Biochemist: How does a small protein grip a surface where acidic side chains, hydrophobic patches and exposed strand backbone lie side by side? That is the problem posed by this site on a bacterial PilZ domain-containing protein.

The target sequence is: MGDFIMANGIEKRRFKRMKADLRLNVSSLFNQDNKEIKNLDSPITVTNISEGGIAFESKSMLPINFYFNAALNLGSETDTLYSVVKIIRSQPIEGTDNYLYGCEFVGMAPILGYIFDEYEAKIEKKN

The starting minibinder, 87 residues long, is: PPEEVPISDENVKKVIEYTKEKTKELLKERGLPPISDEKLEEEIKRLIEELKKEGGLNIDPDPRYIEPDLLNLALLIIKIILEAAAQ

The two are predicted to dock like this:
């Protein structure tokens, strides 16, 4: 589950992974050729977040190298991160009907790094 | 040439309008003093200019990614204004 891979020249685990429990619904996917899969009703649960991407679980079979828009509410309404994510990895979860997906953020502006710092502080206080 | 370019005037207008309306809504919800449209727009413009100096308003021009960037910018500005209003 430590499979957040950055698409730059530094693919080490520089980004701390943080546990999450965010429920989203994926209504459409698109690929780099702008082919779109519409009218999906695919609930997903985001279980881990880092500055590089997210990991989520779903019962839905979702294609690799497709993209979707995510709204990740990491606190109050103003702490929501909007990003396109690319599904880069999937694997079945043995003993369940679920799949585990790894995604990377696309086009993450550096000024948004504060959102992750604040989230990390919040979850560490709960420990 | 970079994949990110300075935010266009059209997109700045969109950010100003969304930020202004959402800030008013959140001030009311949080029981904070209201701010006039004129003062809000002035402060939002000031913050946009400050963020331009820091290079924080260079966005990906690809149509697939532009709306999330505008929303994230608006929410950052809203957060700054609300934190100041709560002082």
């Amino acid at each position: 589950m430590g499979d957040f891979i950055m698409a730059n020249g530094i693919e080490k685990r520089r980004f701390k992974r943080m546990k999450a429990d965010l429920r989203l619904n994926v209504s459409s996917l698109f690929n780099q050729d702008n082919k779109e899969i519409k009218n999906l009703d695919s609930p997903i649960t985001v279980t881990n977040i880092s500055e590089g991407g997210i990991a989520f679980e779903s019962k839905s079979m979702l294609p690799i190298n497709f993209y979707f828009n995510a709204a990740l509410n990491l606190g109050s309404e103003t702490d929501t991160l909007y990003s396109v994510v690319k599904i880069i990895r999937s694997q079945p979860i043995e003993g369940t009907d679920n799949y585990l997906y790894g995604c990377e953020f696309v086009g993450m502006a550096p000024i948004l790094g504060y959102i992750f710092d604040e989230y990390e502080a919040k979850i560490e206080k709960k420990n | 040439p970079p994949e990110e370019v300075p935010i266009s005037d059209e997109n700045v207008k969109k950010v100003i309008e969304y930020t202004k309306e959402k800030t008013k809504e959140l001030l009311k919800e949080r029981g904070l003093p209201p701010i006039s449209d004129e003062k809000l727009e002035e402060e939002i413009k000031r913050l946009i200019e400050e963020l331009k100096k820091e290079g924080g308003l260079n966005i990906d021009p690809d149509p697939r990614y532009i709306e999330p960037d505008l929303l994230n910018l608006a929410l950052l500005i809203i957060k700054i204004i609300l934190e100041a209003a709560a002082q």

Structural biologist: Every structure and binding effect here is a model's prediction, with no experiment behind it. Each candidate carries mutations in the binder and is compared with the parent, the best design so far.

Biochemist: Does the candidate with Leu26 to Ile and Leu75 to Ala bind more tightly than the parent?

Structural biologist: No, it is predicted to bind less tightly. In the parent, Leu26 in helix 1 only grazes the target, while Leu75 in helix 3 rests against target Thr80 and Tyr82. Alanine probably gives up that packing, but the candidate has no reliable bound structure to show it.

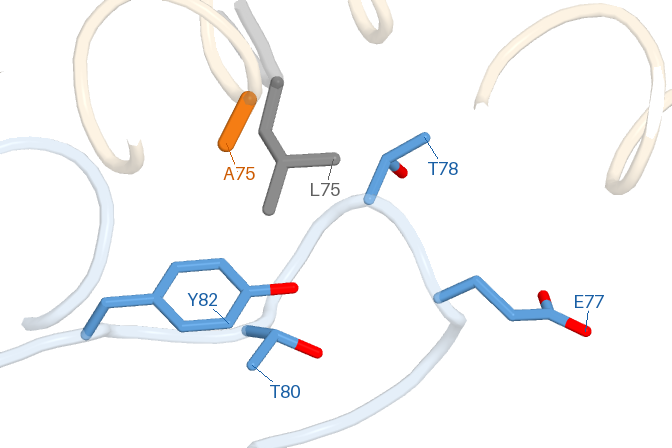
Leu75 to Ala near target Thr80 and Tyr82, with the old side chain gray, the new one orange and target residues blue. Dashes in these pictures mark polar contacts in a single prediction; the discussion ignores those that don't recur across predictions.

Biochemist: Is Arg64 to Leu with Pro68 to Val an improvement?

Structural biologist: No, a predicted regression. The parent's loop residue Arg64 lies against target Phe30, and its Pro68 in helix 3 against target Tyr82. Either contact could matter, but the candidate's placement is too uncertain to say which.

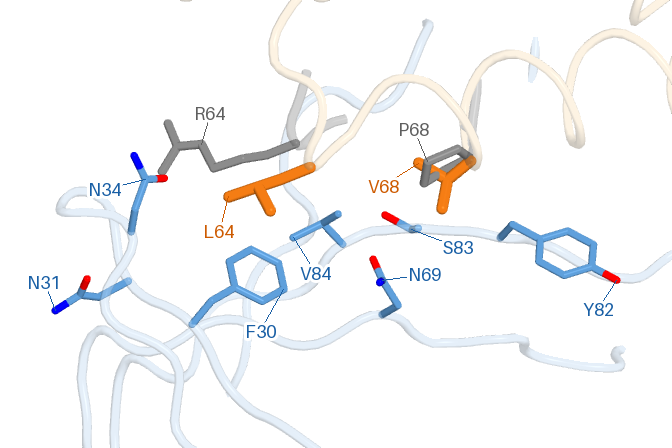
Arg64 to Leu and Pro68 to Val, with target Phe30 and Tyr82.

Biochemist: Tell me what Arg64 to Tyr with Leu76 to Arg does to affinity.

Structural biologist: It lowers the predicted affinity, and no convincing complex emerges. Leu76 in helix 3 normally meets target Ile111 and Tyr114. Burying a charge there would plausibly be costly, although the mutation at 64 may contribute.

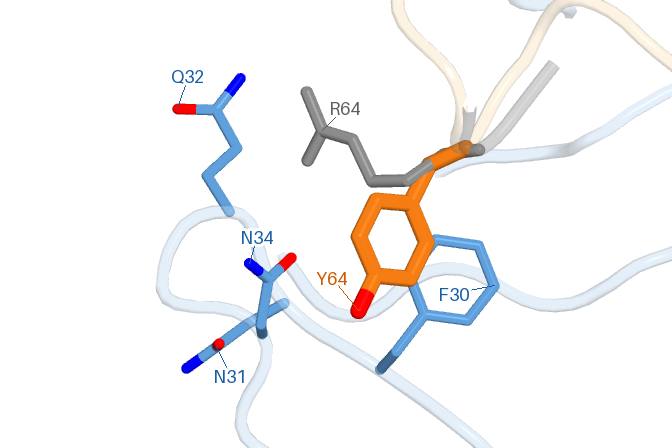
Arg64 to Tyr beside target Phe30 and Gln32.

Biochemist: What does Leu26 to Ile alone do to the strength of the complex?

Structural biologist: Nothing notable in the model, so the parent stays. Isoleucine sits more fully against target Glu77 without evident benefit. That points to Leu75 to Ala as the likely liability in the earlier pair.

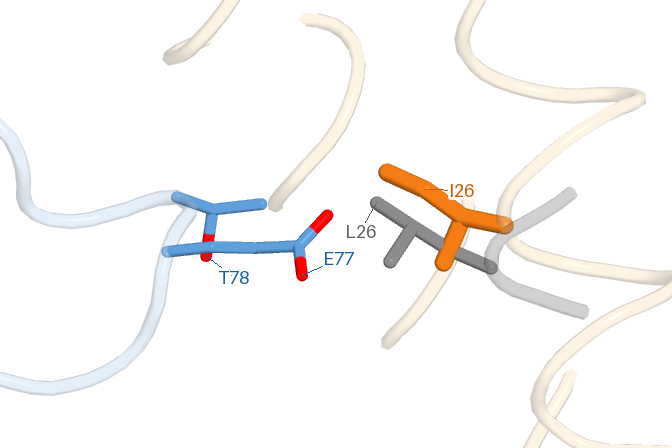
Leu26 to Ile beside target Glu77 and Thr78.

Biochemist: What is the expected affinity change for Asn72 to Trp?

Structural biologist: A decrease is expected. Asn72 in helix 3 hydrogen-bonds to the backbone of target Tyr82 and nestles against that residue and target Leu112. The candidate cannot be placed reliably, but an indole is probably too large to replace that small amide and keep its bond.

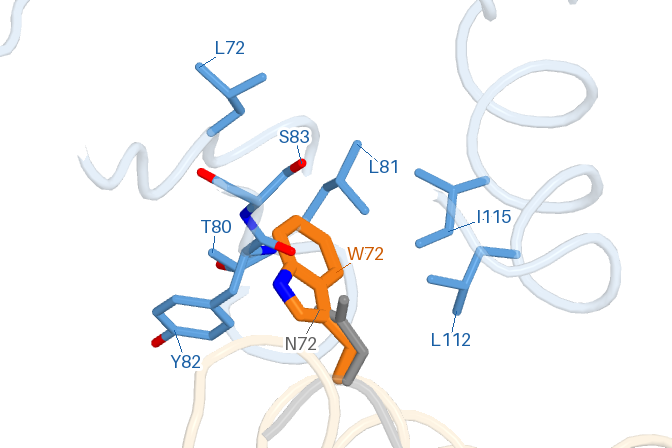
Asn72 to Trp, overlaid on the parent's pose, near target Tyr82 and Leu112.

Biochemist: Would Glu29 to Lys with Asp69 to Gln outcompete the parent?

Structural biologist: Yes, by a wide predicted margin, and it becomes the parent. Glu29 in helix 1 puts a negative charge near target Glu77; lysine forms a salt bridge there instead, while binder Lys22 loses its own. In helix 3, Gln69 settles against target Gly107, which aspartate only brushes, and binder Pro68 gains contact with target Ser83. Turning repulsion into attraction is a plausible explanation, but the effects of the two mutations are not separated.

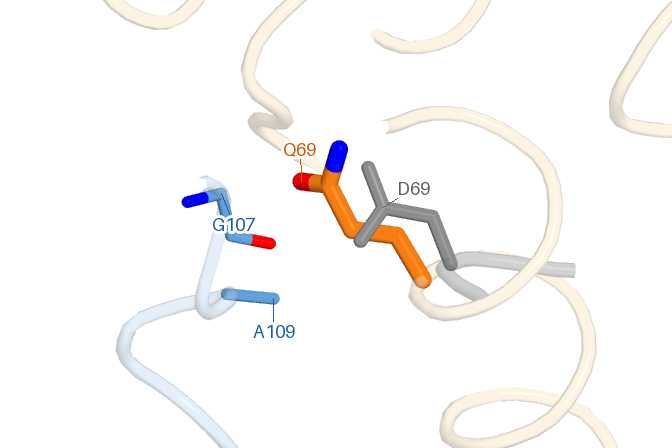
Asp69 to Gln beside target Gly107 and Ala109.

Biochemist: Does Leu73 to Phe bind more tightly than this new parent?

Structural biologist: Yes, more tightly in the prediction, and it is carried forward. Leucine in helix 3 scarcely reaches target Ile111, whereas phenylalanine covers both target Ala109 and Ile111. The larger ring seems to fill spare hydrophobic space.

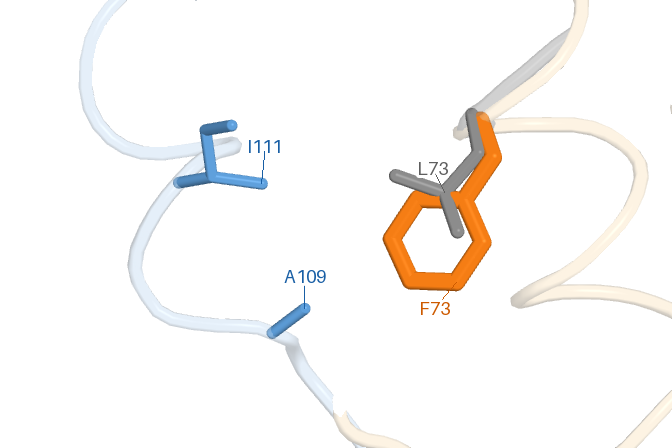
Leu73 to Phe beside target Ala109 and Ile111.

Biochemist: Does Leu71 to His with Ile78 to Thr improve binding?

Structural biologist: Yes, a predicted improvement, and both helix 3 mutations join the parent. Local contacts hardly explain it: position 71 still leans on target Tyr82, and 78 still skims target Thr78. Elsewhere, binder Ile59 gains target Ala109, binder Tyr65 gains target Tyr67, and binder Gln69 hydrogen-bonds to the target's Tyr82 backbone, while binder Arg64 leaves target Phe30. The interface may settle differently.

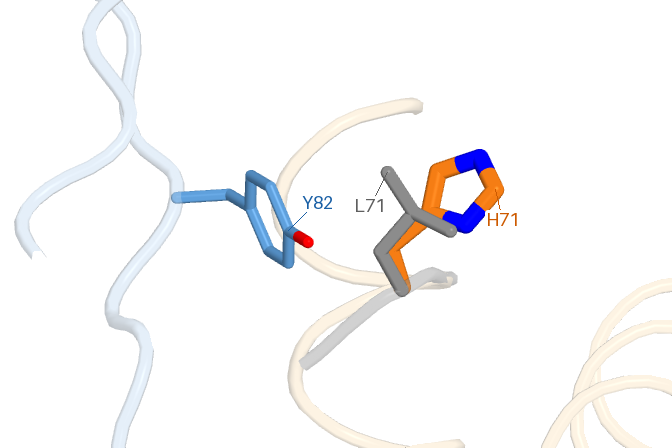
Leu71 to His beside target Tyr82.

Biochemist: Tell me what Asn72 to Trp does to affinity in this parent.

Structural biologist: It sharply lowers the computed affinity, again leaving no dependable binding pose. The gains elsewhere apparently cannot make up for replacing the amide that bonds to the target's Tyr82 backbone.

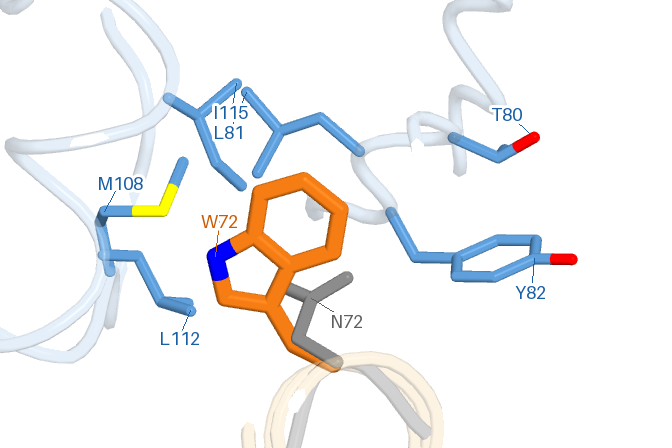
Asn72 to Trp, overlaid on the parent's pose, near target Tyr82, Met108 and Leu112.

Biochemist: What do Lys29 to Gln and Lys79 to Glu do to the complex?

Structural biologist: They greatly weaken it in the model, and its geometry becomes uncertain. The parent's Lys29 pairs with target Glu77, and its Lys79 in helix 3 with target Asp79 and Glu118. Neutralizing one charge and reversing the other probably suits this acidic surface poorly.

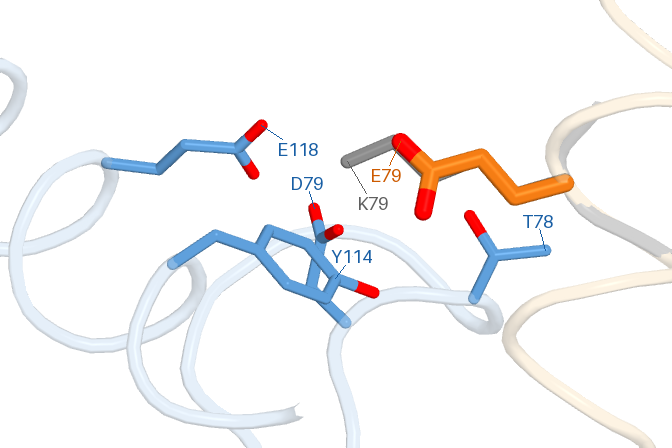
Lys79 to Glu, overlaid on the parent's pose, near target Asp79 and Glu118.

Biochemist: What affinity change is expected for Arg30 to Asn with Leu82 to Thr?

Structural biologist: A large predicted decrease. Arg30 in helix 1 forms a salt bridge with target Glu77, and Leu82 in helix 3 grazes target Thr78; neither replacement keeps a lasting contact. Binder Lys22 regains its bridge to target Glu77, but binder Glu25 also approaches that acid, and contacts with target Tyr67, Ala109 and Pro110 are lost. Losing arginine is the likelier cause, though it is not isolated.

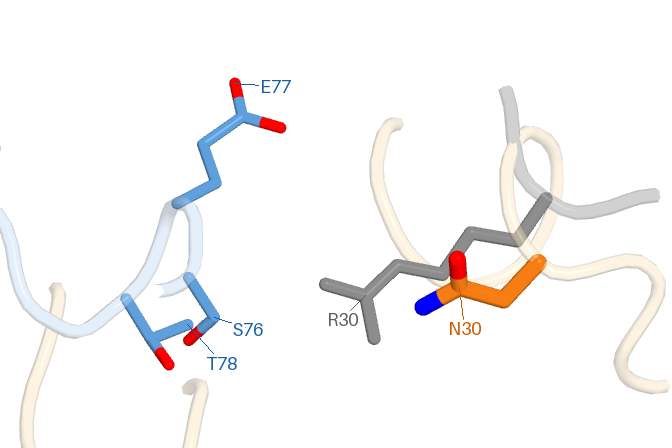
Arg30 to Asn beside target Ser76, Glu77 and Thr78.

Biochemist: Would Pro68 to Ser outcompete the parent?

Structural biologist: No, it is predicted to lose badly. Serine still touches target Tyr82 and Ser83, but the contacts recently gained by binder Ile59, Tyr65 and Gln69 disappear, while contacts with target Phe30 and Tyr114 return. Proline's rigid ring may help position the surrounding interface.

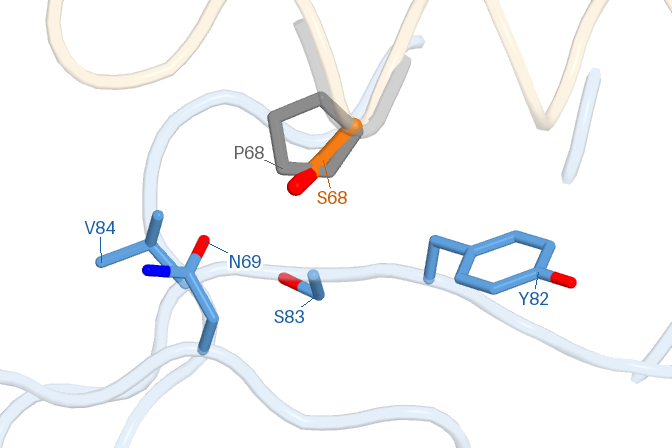
Pro68 to Ser beside target Tyr82 and Ser83.

Biochemist: Does the candidate with Asn72 to Val and Lys79 to Tyr bind more tightly than the parent?

Structural biologist: No, it is predicted to bind far less tightly, and it has no trustworthy pose. Valine at 72 cannot supply asparagine's hydrogen bond to the backbone of target Tyr82, and tyrosine at 79 lacks the charge that pairs with target Asp79 and Glu118. Either loss could be responsible.

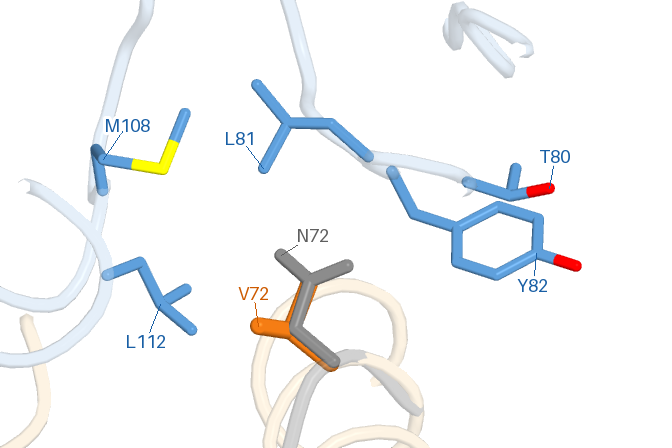
Asn72 to Val, overlaid on the parent's pose, near target Tyr82 and Leu112.

Biochemist: Is Pro68 to Tyr with Gln69 to Val an improvement?

Structural biologist: No, a large regression, as modelled. Tyrosine adds a hydrogen bond to target Asn69 and reaches target Val84. Valine, however, cannot make glutamine's hydrogen bonds to the backbone of target Tyr82 and Ala109, and hardly meets the surface. The new contacts apparently fail to offset losing the amide, the proline or both.

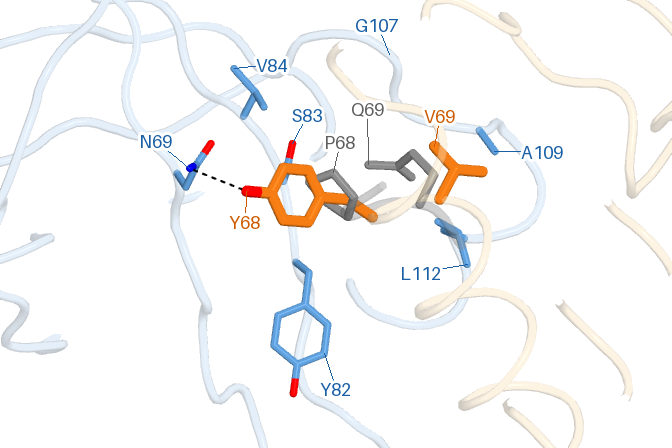
Pro68 to Tyr and Gln69 to Val near target Asn69, Tyr82 and Ala109.

Biochemist: Tell me what Leu51 to Tyr does to affinity.

Structural biologist: It leaves the predicted affinity about unchanged, so the parent stays. Tyrosine in helix 2 lies against target Ile111, which leucine only brushes. Binder Phe73 and Leu76 already contact that residue, so further coverage may add little.

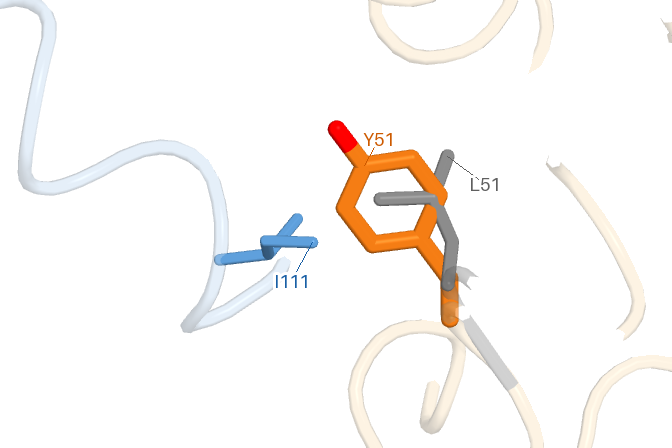
Leu51 to Tyr beside target Ile111.

Biochemist: What do Lys29 to Arg and Asn72 to Leu do to the strength of the complex?

Structural biologist: They are predicted to weaken it severely, with no clear bound arrangement. Arginine keeps the charge that pairs with target Glu77, so suspicion falls on leucine, which is near asparagine's size but cannot hydrogen-bond to the target's Tyr82 backbone. The pair does not separate their effects.

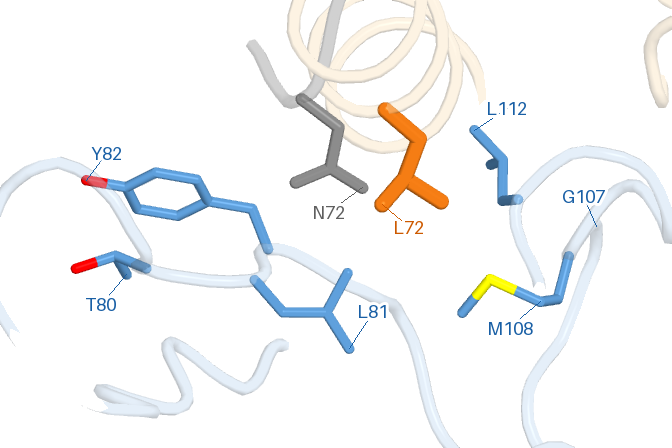
Asn72 to Leu near target Tyr82, Met108 and Leu112.

Biochemist: What is the expected affinity change for Gly56 to Met with Phe73 to Trp?

Structural biologist: A large decrease is expected. The parent's loop residue Gly56 just reaches target Ile111, where binder Phe73 also sits. Enlarging both may crowd that patch, or the loop may need glycine's flexibility; the modelled complex is too uncertain to decide.

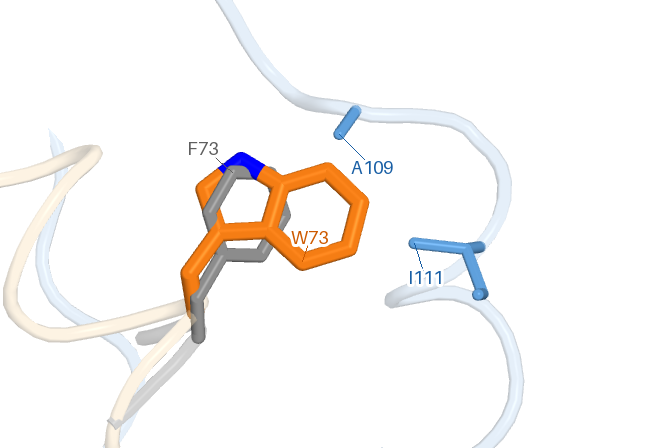
Phe73 to Trp beside target Ala109 and Ile111.

Biochemist: Which design is best overall?

Structural biologist: The one carrying Glu29 to Lys, Asp69 to Gln, Leu71 to His, Leu73 to Phe and Ile78 to Thr. It is predicted to bind far better than the start, with a confidently modelled interface.

Its sequence is: PPEEVPISDENVKKVIEYTKEKTKELLKKRGLPPISDEKLEEEIKRLIEELKKEGGLNIDPDPRYIEPQLHNFALLITKIILEAAAQ

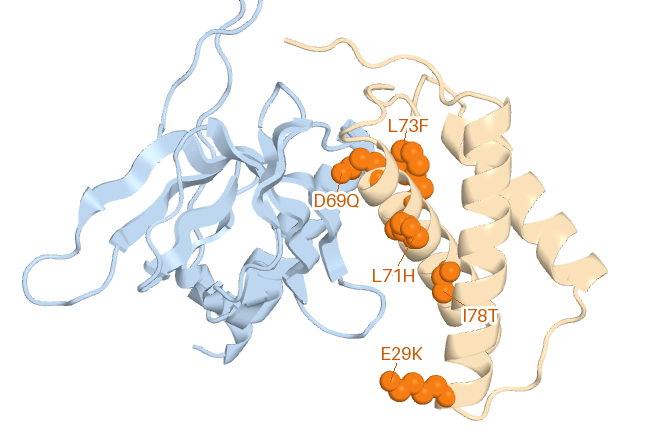
The whole final complex, with the target pale blue, the binder pale orange and side chains that differ from the start as orange spheres.

Biochemist: So what does this target want from a binder?

Structural biologist: The predictions favor positive charge facing its acids: binder Lys29 and Arg30 at target Glu77, and binder Lys79 at target Asp79 and Glu118. They favor amides at binder positions 69 and 72 for bonding to exposed backbone, with binder Pro68, His71 and Leu75 around target Tyr82. Binder Phe73 and Leu76 cover the hydrophobic patch around target Ile111, and binder Tyr65 meets target Val84 and Val106.

They disfavor acids near the target's acids, bulky or nonpolar replacements at 72, and giving up proline at 68. Less certainly, since the mutations come in pairs, they argue against shrinking 75, charging 76 or enlarging 56 and 73 together.